The target is a bacterial HNH endonuclease: MIEHRGDIHHIFPRQYLKENGFSQSQYNQVANYVYVQQEINIKVGKRSPADYIGQIREQCQSGKLAFGGIDTLSDFEANLEANCIPGNIYEMTLKDYDEFLGVRRILMARKIKRYYQNL

The starting binder is a nanobody, numbered sequentially along its chain: QVQLQESGGGLVQAGGSLRLSCATSTHLFRFYNMAWFRQAPGKEREFVAVLSNFEGRTDYANSVKNRFTISRDNAKNTVYLQMNSLKPEDTAVYYCAADLGVLNVLVEEKYDNWGQGTQVTVSS

Predicted complex (target, then binder):
Amino acid sequence: MIEHRGDIHHIFPRQYLKENGFSQSQYNQVANYVYVQQEINIKVGKRSPADYIGQIREQCQSGKLAFGGIDTLSDFEANLEANCIPGNIYEMTLKDYDEFLGVRRILMARKIKRYYQNL
Amino acid sequence: QVQLQESGGGLVQAGGSLRLSCATSTHLFRFYNMAWFRQAPGKEREFVAVLSNFEGRTDYANSVKNRFTISRDNAKNTVYLQMNSLKPEDTAVYYCAADLGVLNVLVEEKYDNWGQGTQVTVSS
Repeated sequence: MIEHRGDIHHIFPRQYLKENGFSQSQYNQVANYVYVQQEINIKVGKRSPADYIGQIREQCQSGKLAFGGIDTLSDFEANLEANCIPGNIYEMTLKDYDEFLGVRRILMARKIKRYYQNL
Repeated sequence: QVQLQESGGGLVQAGGSLRLSCATSTHLFRFYNMAWFRQAPGKEREFVAVLSNFEGRTDYANSVKNRFTISRDNAKNTVYLQMNSLKPEDTAVYYCAADLGVLNVLVEEKYDNWGQGTQVTVSS
């Protein structure tokens, strides 16, 4: 285990990928992890990103608290940016997983590079 | 690392139309915000249009609204700018740009990937 589990979530949920034939080495990728600093009130379970993140986006549009203190659409967009999550995540299902990992790695690498350049 | 190549520029009379194309080198094309910027002689580069990776939203500079349309073909990894009712003030080098982020997609500084540009000249 590379991270403590109280703060880590799988963007493509572990159970979702596991039930669709993915092995532990496939779903336990750093590019599939996100740290959540605040309480999550949406049950993720074995739902696709399109499903549960789509719900978060809809709740932000309605003004309801959806995800870890995110309660407006602009807060939702800022959270995606801060966590290196591609903007079309709410459309992603199983077929997108490998490309998602690729995009996520590019975004995370860019954020790390910019951090070092600003030291 | 995305290579962008614009084409379709040229000389056109006022009131005419042109379609610019921007071919990309990435199989991750559908994840990118794709934007067009332009730079007229002696002016700073300005935003023209964007097709966002967030909900597929489009946005346009006020000067081109209702005349220009941005679109994409994911199978060809190509973004287009259809330019109708062209005016002499549309004369510029048009640049294609790409970025994977979510925020500030109208802002030139957000984009790390740029084409070389294609000249559009609108004669009166």

Every structure and binding outcome here comes from a model, and none has been measured.

## Trial 1

With F31A in CDR1 and L100E, V102R and L103K in CDR3, predicted binding is far weaker. The binder's Phe31 and Leu100 normally cover a largely nonpolar patch including target Met92, Val103, Ile106 and Leu107, while its Val102 and Leu103 rest against target Glu77. Shrinking one hydrophobic side chain and charging three probably costs too much packing, but the model cannot place the variant reliably.

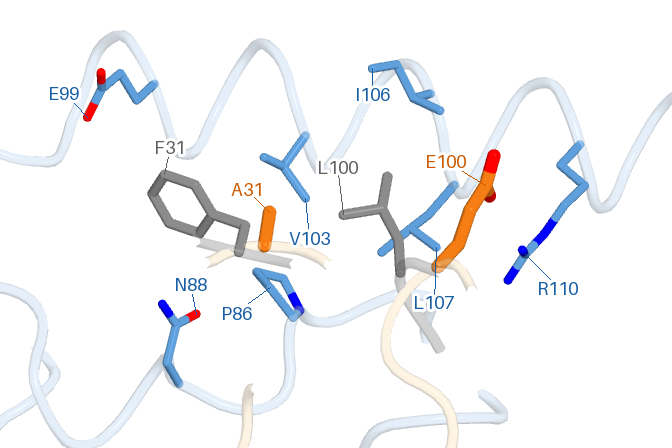
F31A and L100E, laid onto the earlier pose near target Asn88, Val103 and Leu107, with old side chains gray, new ones orange and target residues blue. These views use one predicted model apiece and draw its polar contacts as dashes; a bond that most other predictions lack is treated as absent in the text.

## Trial 2

The mutations L28F, R57Y, L103R and D112E, spanning all three CDRs, leave computed binding about level. Phe28 extends leucine's contacts with target Glu99 and Val103 to Gly102 and Ile106, but Tyr57 gives up a salt bridge to target Glu77. Arg103 packs as leucine did, and Glu112 still pairs with target Arg114. A gain and a loss may be cancelling, and the starting design stays.

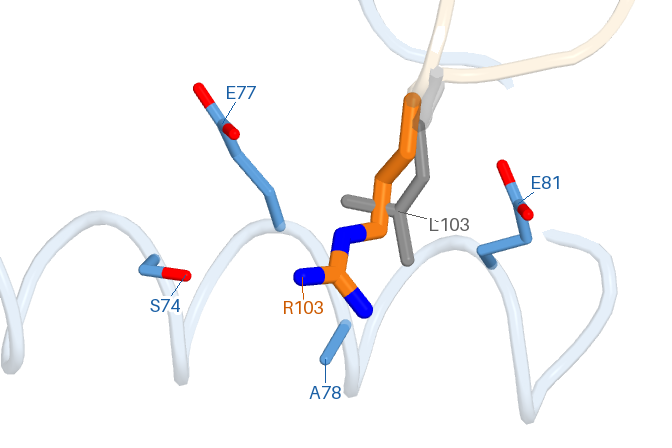
L103R beside target Glu77, Ala78 and Glu81.

## Trial 3

D112Y, in CDR3, makes no appreciable difference to predicted binding. The binder trades a salt bridge with target Arg114 for packing against target Arg110. Either the two are worth about the same or this position contributes little.

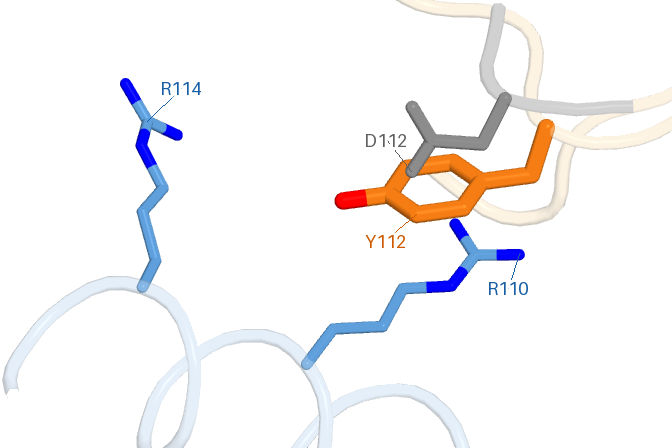
D112Y with target Arg110 and Arg114.

## Trial 4

Computed binding holds steady with L28W in CDR1, E55D and G56K in CDR2, and D112Q in CDR3. Trp28 reaches target Gly102 and Ile106, as phenylalanine did, and Lys56 pairs with target Glu91. However, the shorter Asp55 loses the salt bridge to target Arg57 and sits near the like charge of target Glu77, while Gln112 drops the bridge to target Arg114. None is carried forward.

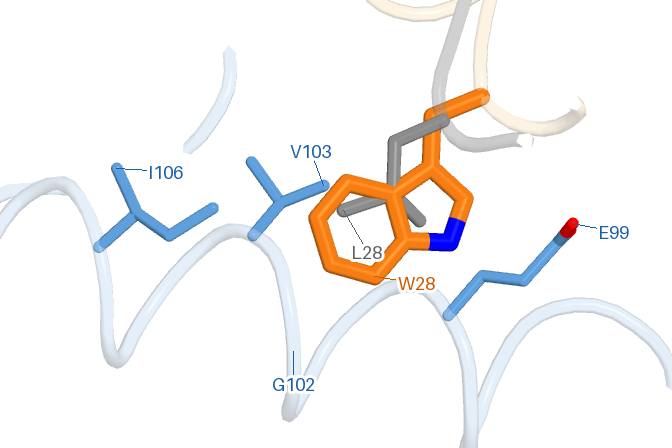
L28W against target Glu99, Gly102, Val103 and Ile106.

## Trial 5

Combining N53G and F54Y in CDR2 with L103Y in CDR3 is computed to be unfavorable. Binder Phe54 lay among target Leu73, Phe76, Leu80 and Tyr90, whereas Tyr54 sits elsewhere, hydrogen bonding to target Asp96 and the Glu91 backbone. Gly53 loses the backbone pairing with target Asn88, and Tyr103 bonds to the backbone of target Glu77 and Ala78. The new polar contacts apparently do not repay the displacement of CDR2.

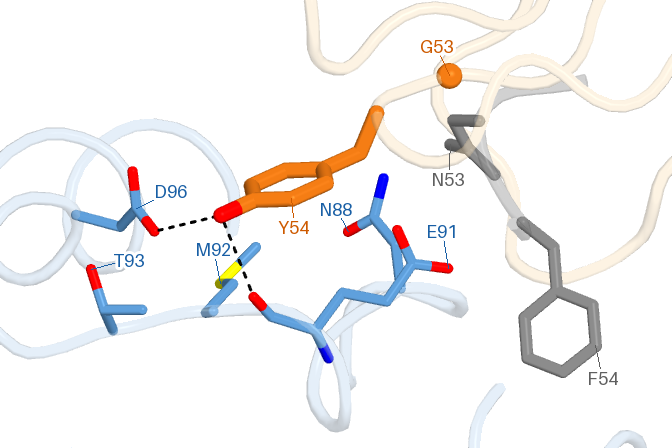
F54Y and N53G near target Asn88, Glu91, Met92 and Asp96, with the old binder laid onto the new pose.

## Trial 6

Predicted binding is weaker with R30K and F31G in CDR1 plus L103I and K110Q in CDR3. Glycine cannot replace the Phe31 ring against target Met92, Glu99 and Val103. Lys30 loses the salt bridge to target Glu99, and target Glu81 loses both its bridge to binder Lys110 and its hydrogen bond with the backbone at binder position 103. The missing ring is a plausible cause, though only one of several.

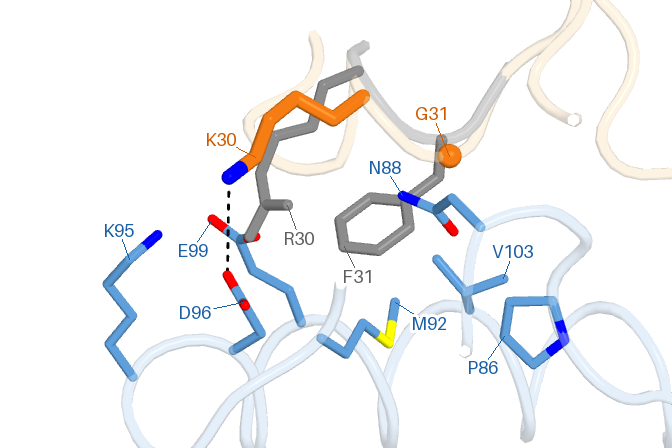
R30K and F31G near target Asn88, Met92, Asp96, Glu99 and Val103.

## Trial 7

L103M alone leaves predicted binding essentially unchanged. This CDR3 methionine lies against target Glu77, Ala78 and Glu81 just as leucine did, and keeps the backbone hydrogen bond to Glu81. That bond needs no particular side chain, which may explain the tolerance.

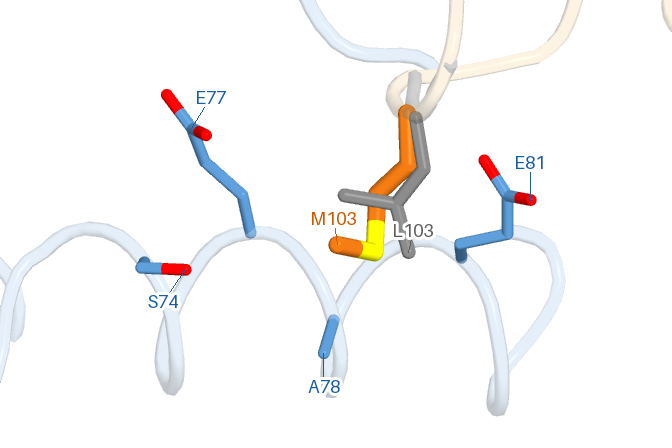
L103M beside target Glu77, Ala78 and Glu81.

## Trial 8

With E55Y in CDR2, computed binding goes up. Glutamate formed a salt bridge with target Arg57. Tyrosine gives that up but still packs against target Arg57 and Tyr90, keeps the backbone hydrogen bond to Tyr90, and reaches target Phe76. A broad ring seems to suit this partly aromatic surface better than a charge does. This becomes the best design so far.

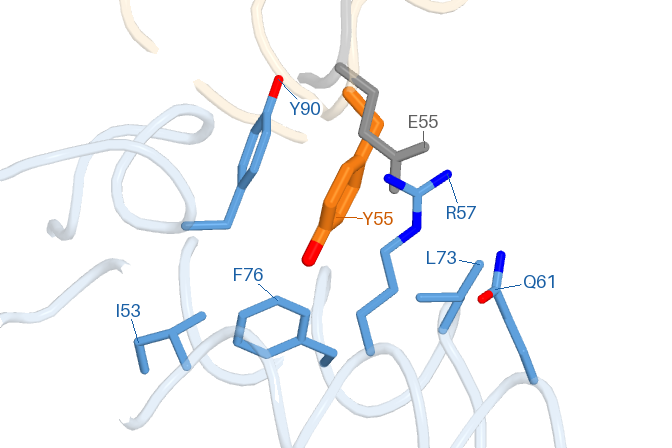
E55Y among target Arg57, Leu73, Phe76 and Tyr90.

## Trial 9

Adding F54T in CDR2 with V102I and D112N in CDR3 is computed to be about neutral. Thr54 touches only target Tyr90, abandoning phenylalanine's contacts with Phe76, Glu77, Leu80 and Gly87. The larger Ile102 picks up target Leu80 and Gly87, perhaps compensating, but lacks valine's backbone hydrogen bond to target Glu81. Asn112 forfeits salt bridges to target Arg110 and Arg114. The E55Y design remains the best so far.

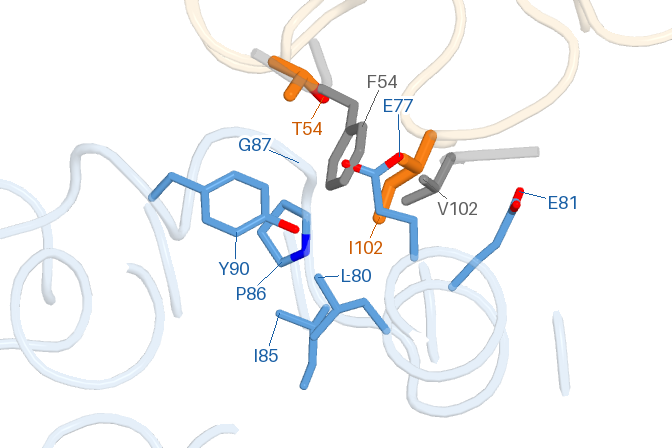
V102I and F54T around target Glu77, Leu80, Gly87 and Tyr90.

## Trial 10

R30Q, F54K and V102H, one in each CDR, send computed binding sharply down. Binder Arg30 had paired with target Asp96 and Glu99, Phe54 had packed against target Phe76 and Leu80, and Val102 against target Glu77. Lysine and histidine may be too polar for those neighboring sites, but with no dependable pose the cause stays uncertain.

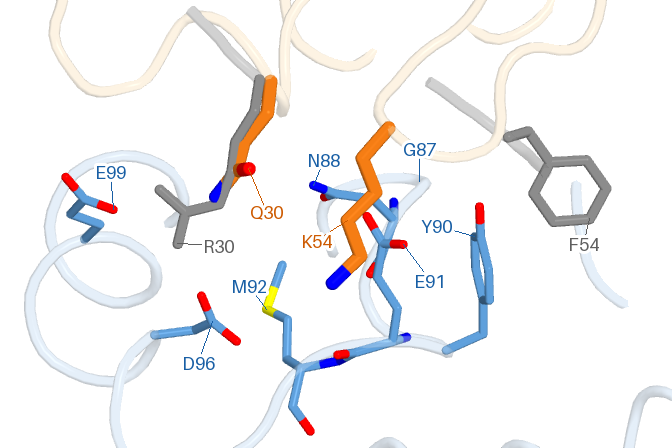
F54K and R30Q, laid onto the earlier pose near target Asn88, Tyr90, Asp96 and Glu99.

## Trial 11

The set R30N (CDR1), N53D (CDR2), L100N and G101N (CDR3) is computed to be strongly unfavorable. Again there is no trustworthy structure to inspect. Asn100 puts a polar amide where leucine met target Val103, Ile106 and Leu107, and Asp53 brings a charge to the backbone pairing with target Asn88. Either could hurt, as could the other two changes.

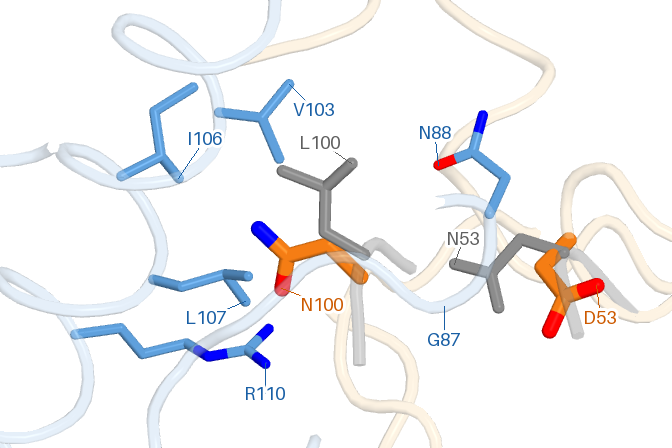
L100N and N53D, laid onto the earlier pose near target Asn88, Val103, Ile106 and Leu107.

## Trial 12

R30T in CDR1, with L103T and L106R in CDR3, makes predicted binding stronger. Thr30 keeps the backbone hydrogen bond to target Asn88, shedding both the salt bridges to target Asp96 and Glu99 and the like-charge approach to target Lys95. The smaller Thr103 retains its backbone bond to target Glu81, and neighboring binder Val102 gains packing on target Leu80, Glu81 and Gly87. Binder position 106 makes no lasting contact before or after.

CDR3 may be seating more closely, but other contacts are lost, including the backbone pairing of binder Asn53, so the gain is not fully explained. All three mutations join E55Y in the best design so far.

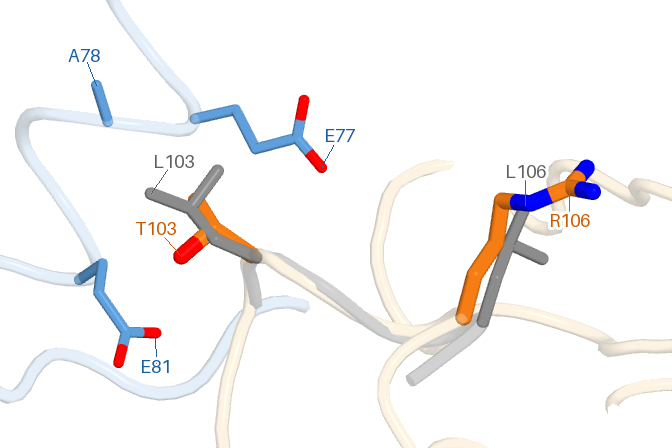
L103T and L106R, shown with target Glu77, Ala78 and Glu81.

## Trial 13

L28Y in CDR1, together with F54T, V102I and D112N, is computed to be favorable. Tyr28 extends leucine's reach to target Gly102 and Ile106. Thr54 gives up phenylalanine's nonpolar contacts but this time hydrogen bonds to the backbone of target Gly87, and Ile102 keeps the backbone bond to target Glu81. Asn112 again loses its salt bridges. Nearby, binder Asn53 regains its pairing with target Asn88, and binder Tyr55 shifts from target Phe76 toward Glu91.

Three of these mutations were neutral together in trial 9, so the difference could come from Tyr28, the changed background, or both. All four are carried forward.

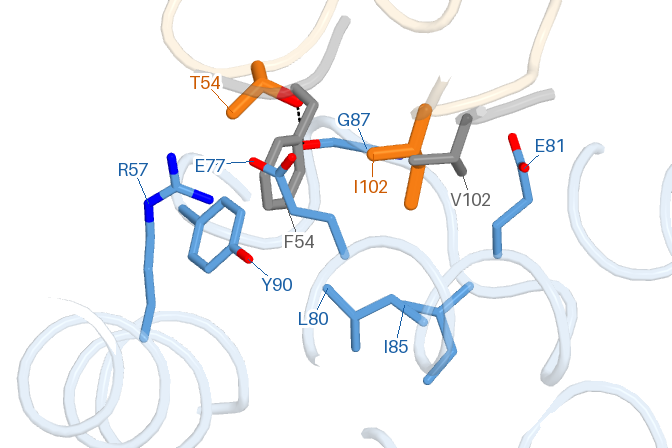
V102I and F54T with target Leu80, Glu81, Gly87 and Tyr90.

## Trial 14

After the single CDR2 mutation T54A, predicted binding is weaker. Alanine still touches target Tyr90 but has no hydroxyl for the Gly87 backbone, and binder Thr103 also loses contact with target Glu77. This suggests that threonine contributes through its hydrogen bond as well as its small size. Thr54 stays.

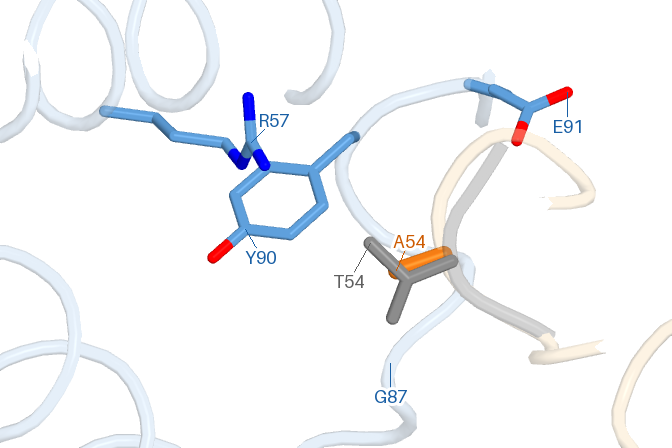
T54A next to target Gly87 and Tyr90.

## Trial 15

Computed binding goes down with G101E, I102T, T103M and N112H, all in CDR3. Glu101 bridges to target Arg110 and Arg114 but lies close to the like charge of target Glu81. Thr102 loses isoleucine's packing around target Leu80, Met103 loses contact with target Glu77 and Ala78 and threonine's extra hydrogen bond to Glu81, and His112 rests on target Arg110. The new salt bridges seem not to make up for the looser fit.

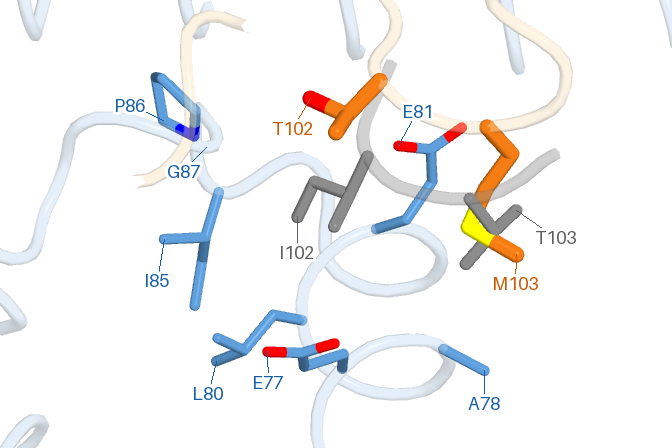
I102T and T103M beside target Glu77, Ala78, Leu80 and Glu81.

## What the predictions favor

The best design overall comes from trial 13 and carries L28Y, R30T, F54T, E55Y, V102I, L103T, L106R and D112N. Its interface is confidently modelled, and its predicted binding is far stronger than the starting design's.

Its sequence is: QVQLQESGGGLVQAGGSLRLSCATSTHYFTFYNMAWFRQAPGKEREFVAVLSNTYGRTDYANSVKNRFTISRDNAKNTVYLQMNSLKPEDTAVYYCAADLGITNVRVEEKYNNWGQGTQVTVSS

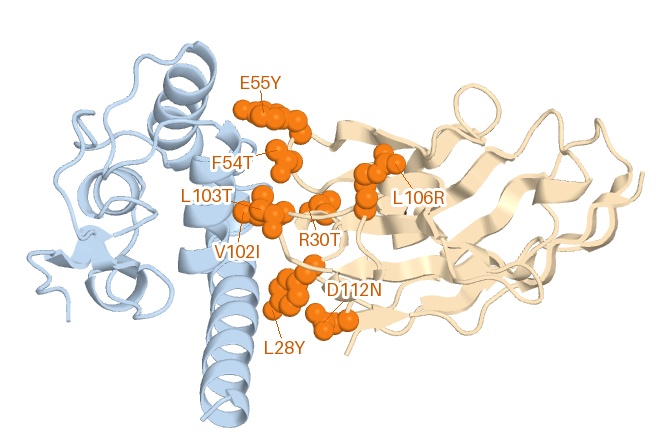
The final complex, with the target pale blue, the binder pale orange and side chains that differ from the start as orange spheres.

The predictions favor hydrophobic cover around target Val103, supplied by binder Phe31 and Leu100, with Tyr28 alongside. Every variant replacing Phe31 or Leu100 fares worse, although always with other mutations present. Along the target loop from Gly87 to Glu91, they favor backbone hydrogen bonds from binder positions 30 and 53, a small hydroxyl-bearing residue at 54 in the final arrangement, and an aromatic ring at 55. Single mutations support those last two choices.

Against the target helix bearing Glu77, Leu80 and Glu81, the preferred pairing is a branched hydrophobic residue at binder 102 and threonine at 103, both bonding to Glu81 through their backbones, though 103 tolerates longer side chains. Binder Asp99 and Lys110 keep salt bridges to target Arg110 and Glu81, respectively, while those from positions 30, 55 and 112 appear dispensable. The changes to avoid are stripping the ring from binder 31, making 100 or 102 polar, and adding salt bridges at the expense of close packing.